Designing a minibinder against a bacterial GGDEF domain

A tyrosine sits on a strand beside a leucine-rich helix, offering a binder both an aromatic ring and a hydroxyl group. It belongs to our target, a bacterial GGDEF domain-containing protein.

Target sequence: MEEAMKMDLYRYQRYGVPFSISVFYSDSSEVVDVIDRFTRTTDTVVKLDTHVFCVIYGNTGYEEAFKASENILYDMKNEHPHAKVSAGMTSVTTSDIPKDMLQRALHNLGHAIKNDESSVEDDGVIDYLVQNMFNYVN

The starting binder, a helical protein of 74 residues: SEEERRERDAELQRALRRVNASKLSEPEKTVIRLLLILQFGDGENDTTGFRASVQRIIEEAEREAAEAERRGRQ

The predicted pose of the binder on its target:
């Protein structure tokens, strides 16, 4: 996983090229087994666990990545109306390492999982700032 | 040191067993397990700080579940 983000992180650090990730969860094997059908050719998909996969959106900023994540979720729901799909999204920030991005995306996924309907959660400004400050100040 | 690594691994395994035995949903358990594994990265906290971090993560997940229940969504 961390190796898959290395080149995107290098481009961000050296050239300011943004990138984003989304971590998806679904109990439905129908969705998990066909994720490649719903991603773009330029996206990188990494399986983190049986029901968890990460999409890396190279050269993609916050607004575009959120839309891409919603499009993936929408396409999956159209093809599999009974499946619930949850996603947590984040975009690279200054001083990020891959672990930081995965941690934020997983926290956002945890929020998305609590919604009754399929949803994408991203970095909420207040929730993100408060959670990071309190977790690391302790 | 090798002894410190063994202690960290033992703490991780205990934390994972606590998560697996919890009343959280399988999706919530999955997220927390992945977060725990990430926090064991090279040069992470000693056993005391690690336990506190695990406890905060589990408590936050349980608090959020309780709030969702109060809003009447479950």
């Amino acid at each position: 996983m961390e190796e898959a983000m290395k080149m995107d992180l290098y481009r961000y650090q050296r050239y300011g090229v943004p990138f984003s990730i989304s971590v998806f969860y679904s109990d439905s094997s129908e969705v998990v087994d066909v994720i490649d059908r719903f991603t773009r050719t330029t996206d990188t998909v990494v399986k983190l666990d049986t029901h968890v996969f990460c999409v890396i959106y190279g050269n993609t900023g916050y607004e575009e990545a959120f839309k891409a994540s919603e499009n993936i979720l929408y396409d999956m729901k159209n093809e599999h109306p009974h499946a619930k799909v949850s996603a947590g999204m984040t975009s690279v920030t200054t001083s990020d390492i891959p672990k930081d991005m995965l941690q934020r995306a997983l926290h956002n996924l945890g929020h998305a999982i609590k919604n009754d309907e399929s949803s994408v959660e991203d970095d909420g400004v207040i929730d993100y700032l408060v959670q990071n400050m309190f977790n690391y100040v302790n | 040191s090798e002894e410190e690594r063994r202690e960290r691994d033992a703490e991780l395994q205990r934390a994972l067993r606590r998560v697996n035995a919890s009343k959280l949903s399988e999706p919530e358990k999955t997220v927390i397990r992945l977060l725990l594994i990430l926090q064991f990265g090279d040069g992470e906290n000693d056993t005391t700080g690690f336990r506190a971090s695990v406890q905060r993560i589990i408590e936050e997940a349980e608090r959020e579940a309780a709030e969702a229940e109060r809003r009447g969504r479950q």

That tyrosine is the target's Y25, and the binder's P27 and T30 rest against it. Further along the binder's second helix, V31, L34, L35 and L38 meet the target helix carrying L102, L106 and L109, while the binder's E28 pairs with the target's K114. Every structure and every effect on binding described here is computed, not measured. Each design is made from, and compared with, the best so far, which we call the working design.

What happens if we make the replacements L35P, L38H and G41W in the binder's second helix?

Prediction: Binding is much weaker, and the binder has no reliable placement. L35 had lain against the target's Q103, L106 and H107, and L38 against its K99, L102 and Q103. Proline probably disrupts the helix, and histidine is a polar substitute for leucine, though the bulky tryptophan may also contribute.

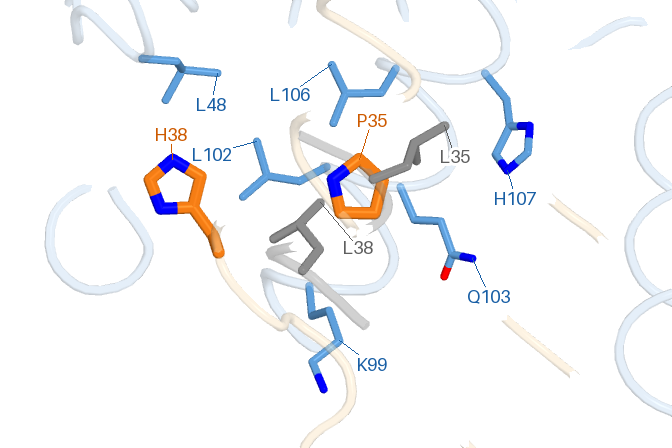
L35P and L38H overlaid on the earlier complex, with old side chains gray, new ones orange, and target residues including L102, Q103 and L106 blue. The close-ups each come from a single predicted structure, whose polar contacts are dashed; the text counts only contacts that most of the models share.

How does the binder fare with D9N, Q39E and E62N?

Prediction: It binds more strongly, and this becomes the working design. Q39 only grazed the target's Q103, whereas E39, in a repositioned binder, hydrogen-bonds to it and forms a salt bridge with the target's K99. Positions 9 and 62 make no lasting contact, so the new charge is the likeliest cause, although it is not tested alone.

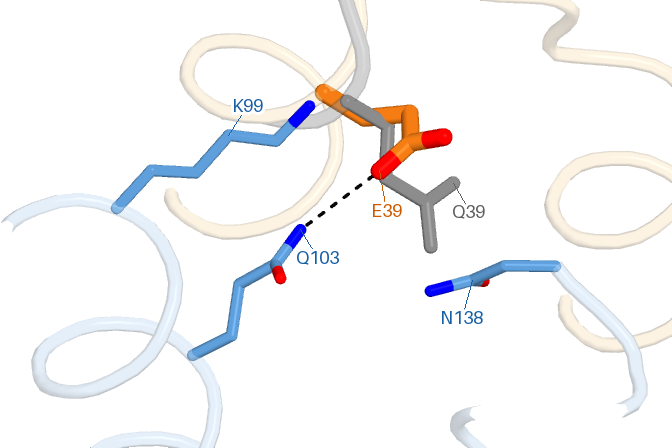
Q39E with the target's K99 and Q103.

What do you expect from V31R, L35V and F50I?

Prediction: Much weaker binding, with no dependable model of the complex. V31 had nestled against the target's L106 and L109, a nonpolar spot that seems ill suited to a long, charged arginine. Valine at 35 is also shorter than leucine and less comfortable in a helix.

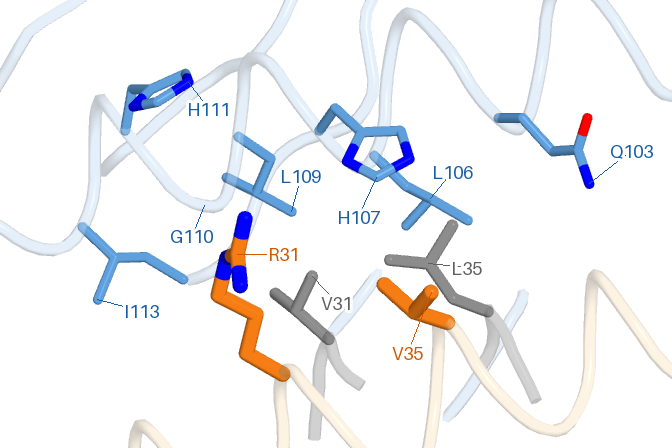
V31R and L35V overlaid on the earlier complex, near the target's L106, H107 and L109.

Suppose we pair E26P with L34A: what follows?

Prediction: Binding weakens greatly, and the binder's position becomes uncertain. Alanine lacks the carbons with which L34 reached the target's V52 and L106. E26 only skimmed the target's Y25, but proline there could alter the start of the helix.

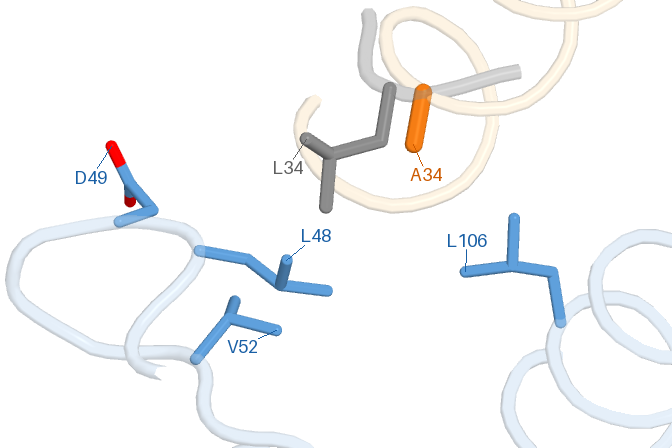
L34A with the target's L48, V52 and L106.

Which way do L35I, N45D and R56E take us?

Prediction: Toward much weaker binding. The binder moves, and I35 keeps the target's L106 but loses its Q103 and H107, perhaps because isoleucine branches closer to the backbone. D45, in the binder's loop, gains a salt bridge to the target's K99, which does not rescue the design.

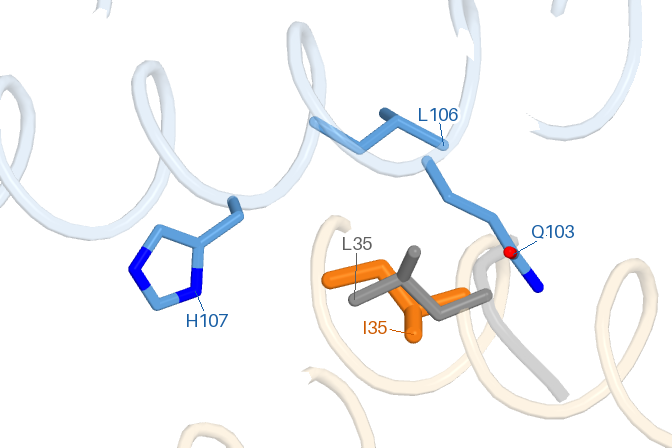
L35I with the target's Q103, L106 and H107.

What about I32T together with A68H?

Prediction: Binding is weaker. Neither original residue has a steady partner on the target, and H68, in the third helix, merely brushes the target's K114. The binder settles differently, but the contacts do not explain the loss.

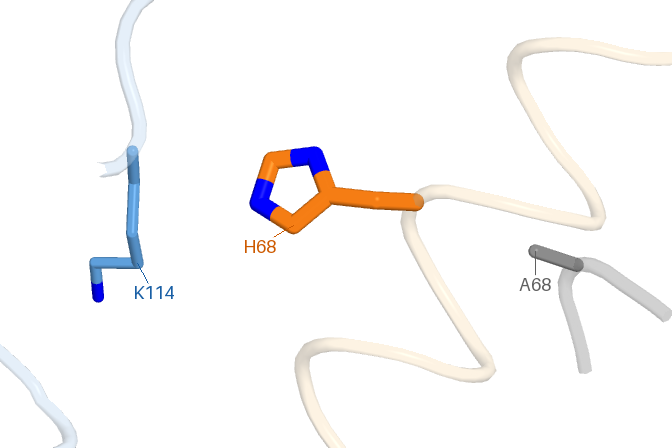
A68H near the target's K114, with the earlier binder overlaid on the new arrangement.

How would you judge L35F, D42E and R56L?

Prediction: This design binds far more weakly. F35 still meets the target's Q103 and L106 but loses H107, and loop position 42 gives up a faint contact with the target's K99. The displaced binder gains a salt bridge from E28 to the target's K114, yet the ring may fit poorly where leucine sat.

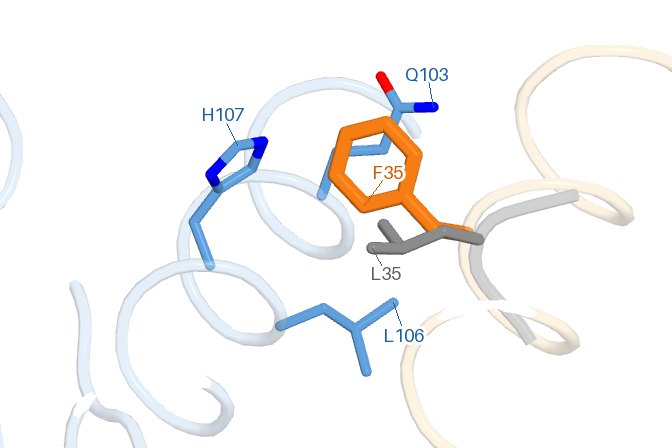
L35F with the target's Q103, L106 and H107.

What comes of P27G, T30A and E44S?

Prediction: Binding is stronger, and all three replacements enter the working design. P27 had leaned on the target's Y25 and I113, while G27 makes a backbone hydrogen bond to Y25 and A30 stays against that tyrosine. Elsewhere, the binder's V31 reaches the target's G110, L34 reaches the target's L48, and R33 forms a salt bridge with the target's D49. Smaller residues plausibly let the helix seat more closely. S44 makes no steady contact.

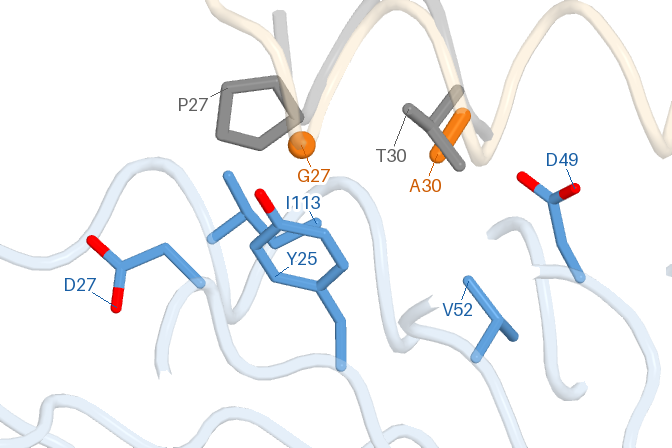
P27G and T30A with the target's Y25, D49 and I113.

Now what if we introduce I32T, L34A and L35Q?

Prediction: Weaker binding. Positions 34 and 35 keep only the target's L106, giving up its L48, V52, Q103 and H107, and the binder's V31 slips off L106. The binder resettles and gains contacts with the target's K99, but these apparently cannot repay the lost nonpolar surface.

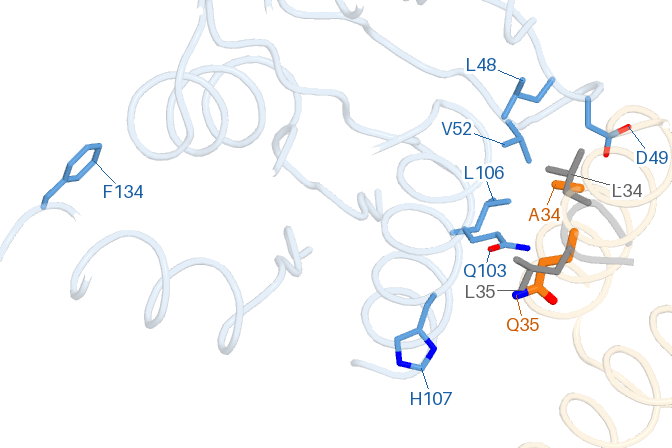
L34A and L35Q with the target's L48, V52, Q103 and L106.

Where do E26D, N45S and F50M leave us?

Prediction: Binding comes out weaker. Position 26 still just grazes the target's Y25, position 45 loses a marginal contact with the target's K99, and position 50 has no steady partner. The binder's L38 and E39 even gain contacts with K99, so the interface offers no clear reason.

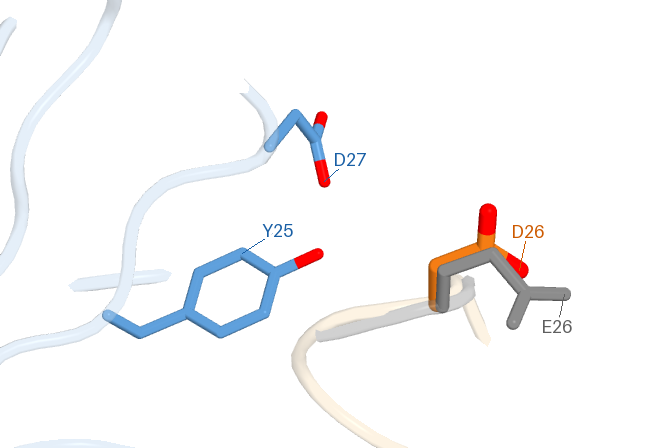
E26D with the target's Y25 and D27.

What is the effect of L34E with N45L?

Prediction: Binding is far weaker. E34 still touches the target's L48 and L106, but loses V52 and brings a negative charge close to the target's D49. Repulsion and the cost of burying a charge are likely culprits. The hydrogen bond from the binder's G27 to the target's Y25 also disappears.

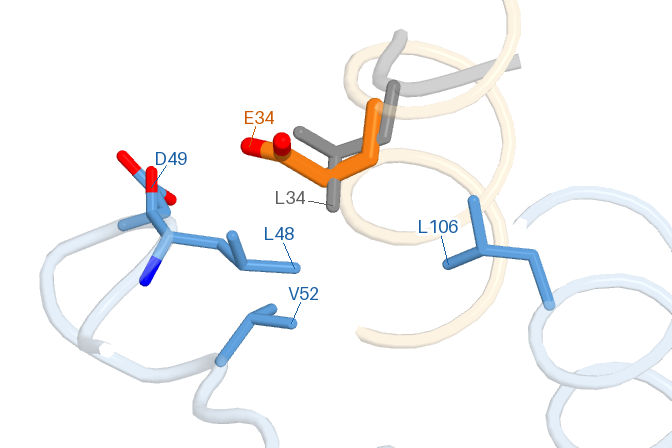
L34E with the target's L48, D49, V52 and L106.

And if the replacements are L34M, D42F and F50L?

Prediction: The design binds much more weakly. M34 trades the target's V52 for its D49, suggesting that a flexible, unbranched chain fills this spot less well than leucine. F42 lies against the target's charged E2 and K99, and L50 brushes its Y136, so the blame may be shared.

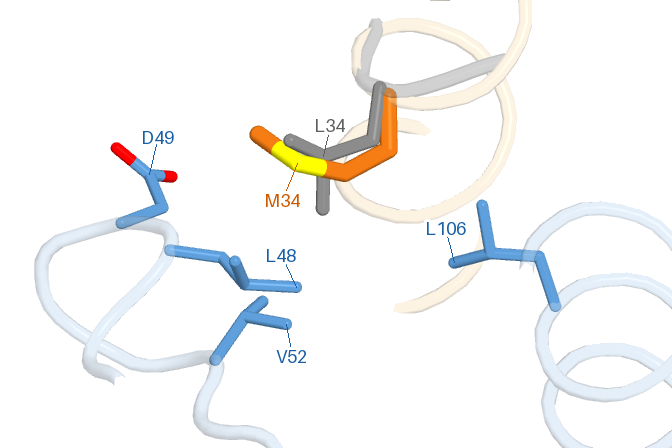
L34M with the target's L48, D49, V52 and L106.

How do G27Y, E28L and E39K play out?

Prediction: Binding is much weaker, and no trustworthy arrangement emerges. Tyrosine may crowd the place where G27 approached the target's Y25, and leucine cannot keep E28's salt bridge to the target's K114. Lysine at 39 replaces a hydrogen-bond partner of the target's Q103 and could repel the nearby K99.

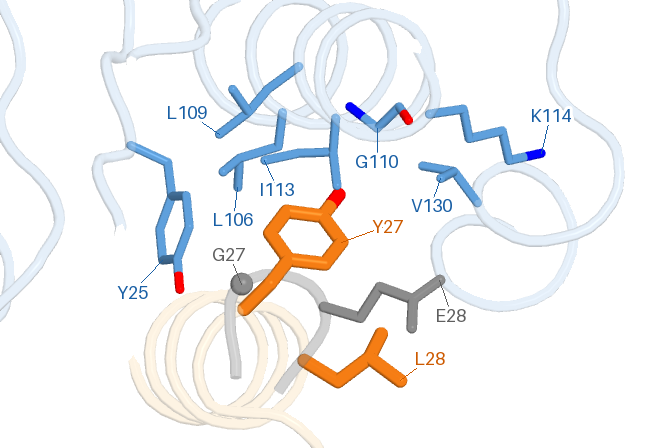
G27Y and E28L with the target's Y25, I113 and K114.

What would you say to A30V, L34F and I57L?

Prediction: Far weaker binding. F34 keeps leucine's neighbours and adds the target's D49, and V30 still touches the target's Y25. However, the binder loses both G27's hydrogen bond and R33's salt bridge, as though the larger side chains prop the helix away. In the third helix, position 57 also parts from the target's F134.

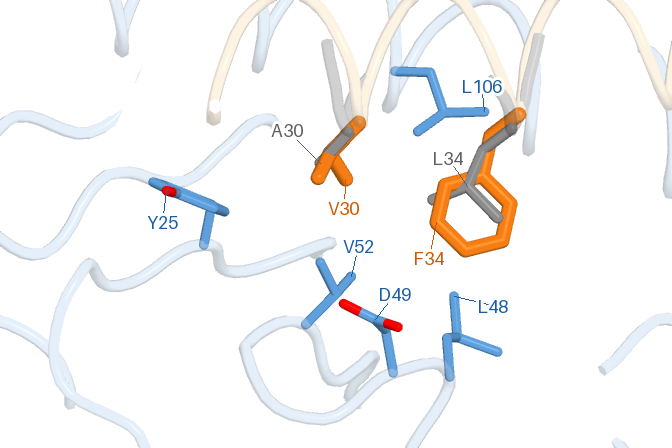
A30V and L34F with the target's Y25, L48, D49 and L106.

What should G27W, I32F and L38Q do?

Prediction: They weaken binding greatly, and the binder cannot be placed with confidence. Tryptophan probably needs more room beside the target's Y25 than glycine leaves, and glutamine puts a polar amide where L38 met the target's L102.

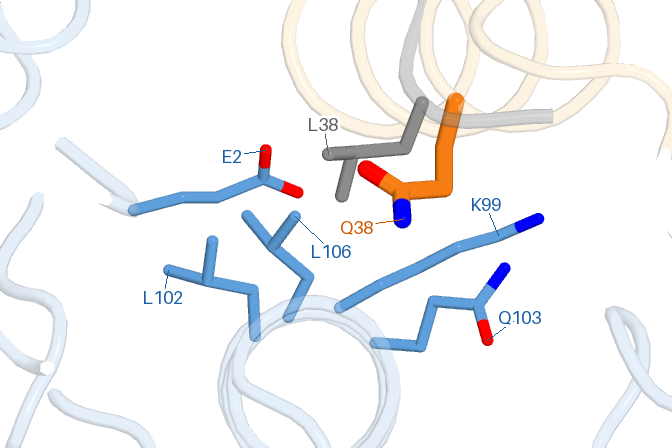
L38Q overlaid on the earlier complex, near the target's K99, L102 and Q103.

How does a design with I32T, E39A and F50Y compare?

Prediction: Its binding is much weaker. A39 loses the hydrogen bond to the target's Q103, while Y50 makes its own to that residue and also touches the target's F134. The exchange may be a poor one, but I32T appears in two earlier designs with weaker predicted binding, so the cause stays open.

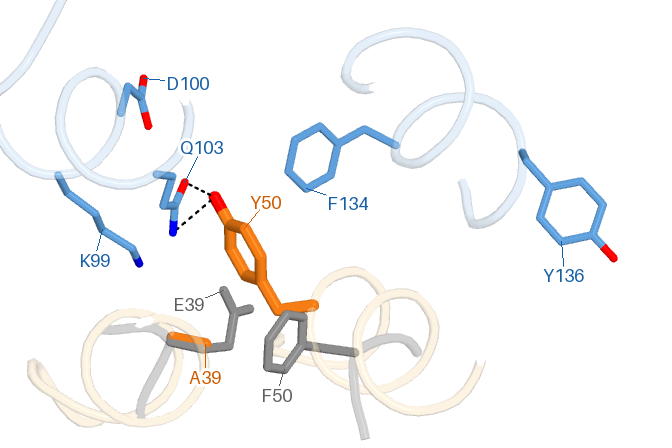
E39A and F50Y with the target's K99, Q103 and F134.

What results from V31I, L34Y and F50Y?

Prediction: Binding becomes far weaker, without a credible bound structure. V31 had fitted against the target's L106, L109 and G110, and L34 among its L48, V52 and L106. Enlarging both may overfill the interface, and tyrosine brings a hydroxyl into largely nonpolar surroundings.

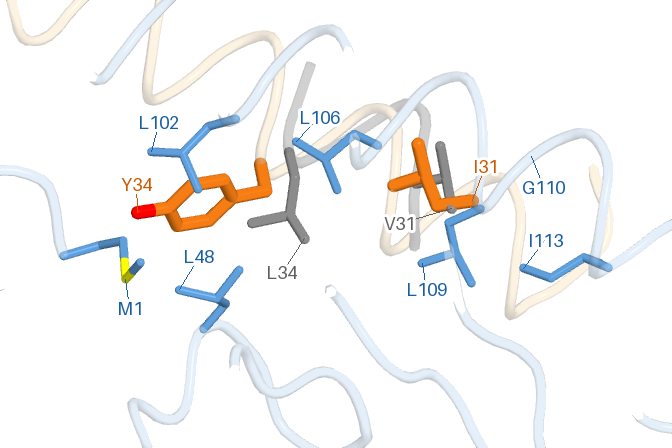
V31I and L34Y with the target's L48, L106, L109 and G110.

What is your guess for R33K and L35I?

Prediction: Much weaker binding. K33 keeps the positive charge but loses the salt bridge to the target's D49, possibly for want of arginine's reach and broad tip. I35 no longer meets the target's Q103. Even chemically similar residues can differ in the shape an interface needs.

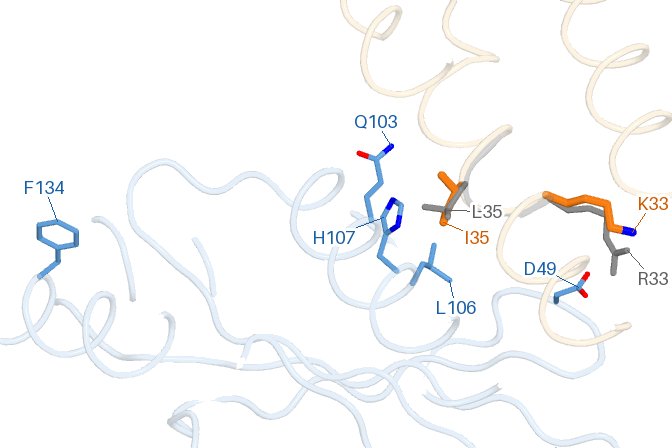
R33K and L35I with the target's D49, Q103, L106 and H107.

What happens with I37K and E60Q?

Prediction: Binding is stronger, and this becomes the working design. E60 had no steady partner, but Q60 lies against the target's Y136 and hydrogen-bonds to it. The binder's E28 and I32 now engage the target's Y128, and its F50 meets the target's L129. A neutral amide may help the third helix sit against this part of the target, though K37, which makes no lasting contact, could act indirectly.

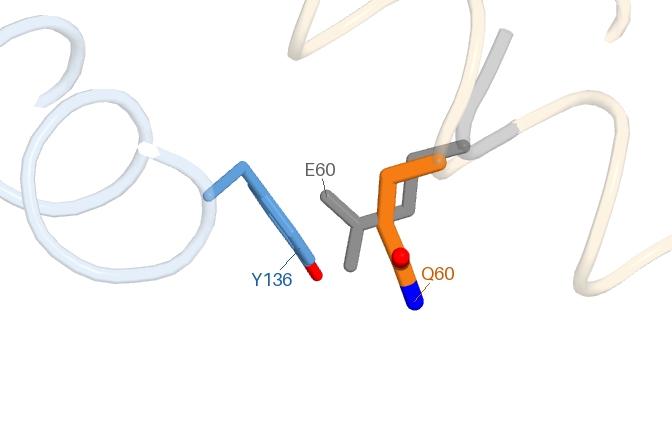
E60Q with the target's Y136.

This last design is the best overall, with predicted binding far stronger than at the start. It carries D9N, P27G, T30A, I37K, Q39E, E44S, E60Q and E62N.

Final sequence: SEEERRERNAELQRALRRVNASKLSEGEKAVIRLLLKLEFGDGSNDTTGFRASVQRIIEQANREAAEAERRGRQ

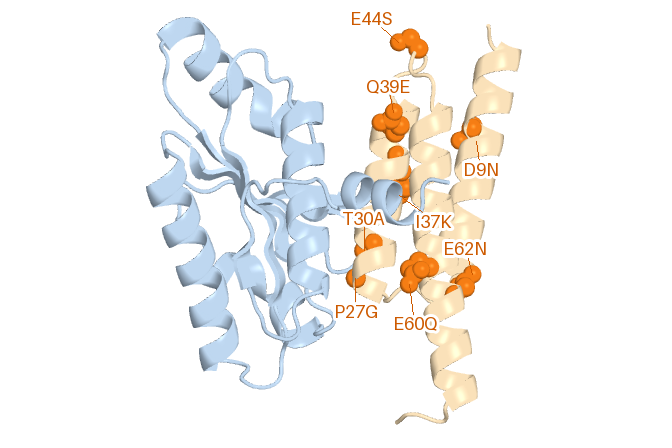
The whole final complex, with the target pale blue, the binder pale orange, and side chains that differ from the start as orange spheres.

So what does this target want from a binder? The predictions favor a nonpolar helical face of closely matched size, with valine at binder position 31 and leucines at 34 and 35 gathered around the target's L106, and leucine at 38 against its L102 and Q103. Beside the target's Y25 they favor small residues, glycine at 27 and alanine at 30, with the backbone supplying a hydrogen bond.

Around that core, the models favor complementary charges: the binder's E28, R33 and D42 pair with the target's K114, D49 and K99, respectively. The binder's E39 arrives with a predicted gain, although its contacts do not persist in the final complex. The third helix broadens the interface, with F50, S53 and I57 on the target's L129 and a neutral, polar Q60 at the target's Y136.

The predictions argue against proline within the contact helix, charged or polar residues in the core, bulk at binder position 27, and exchanging the leucines at 34 and 35, even for other nonpolar residues. An added salt bridge does not make up for a disturbed core in these models. Because every design combines replacements, the advice is firmest at 34 and 35, where each of many alternatives comes with weaker predicted binding.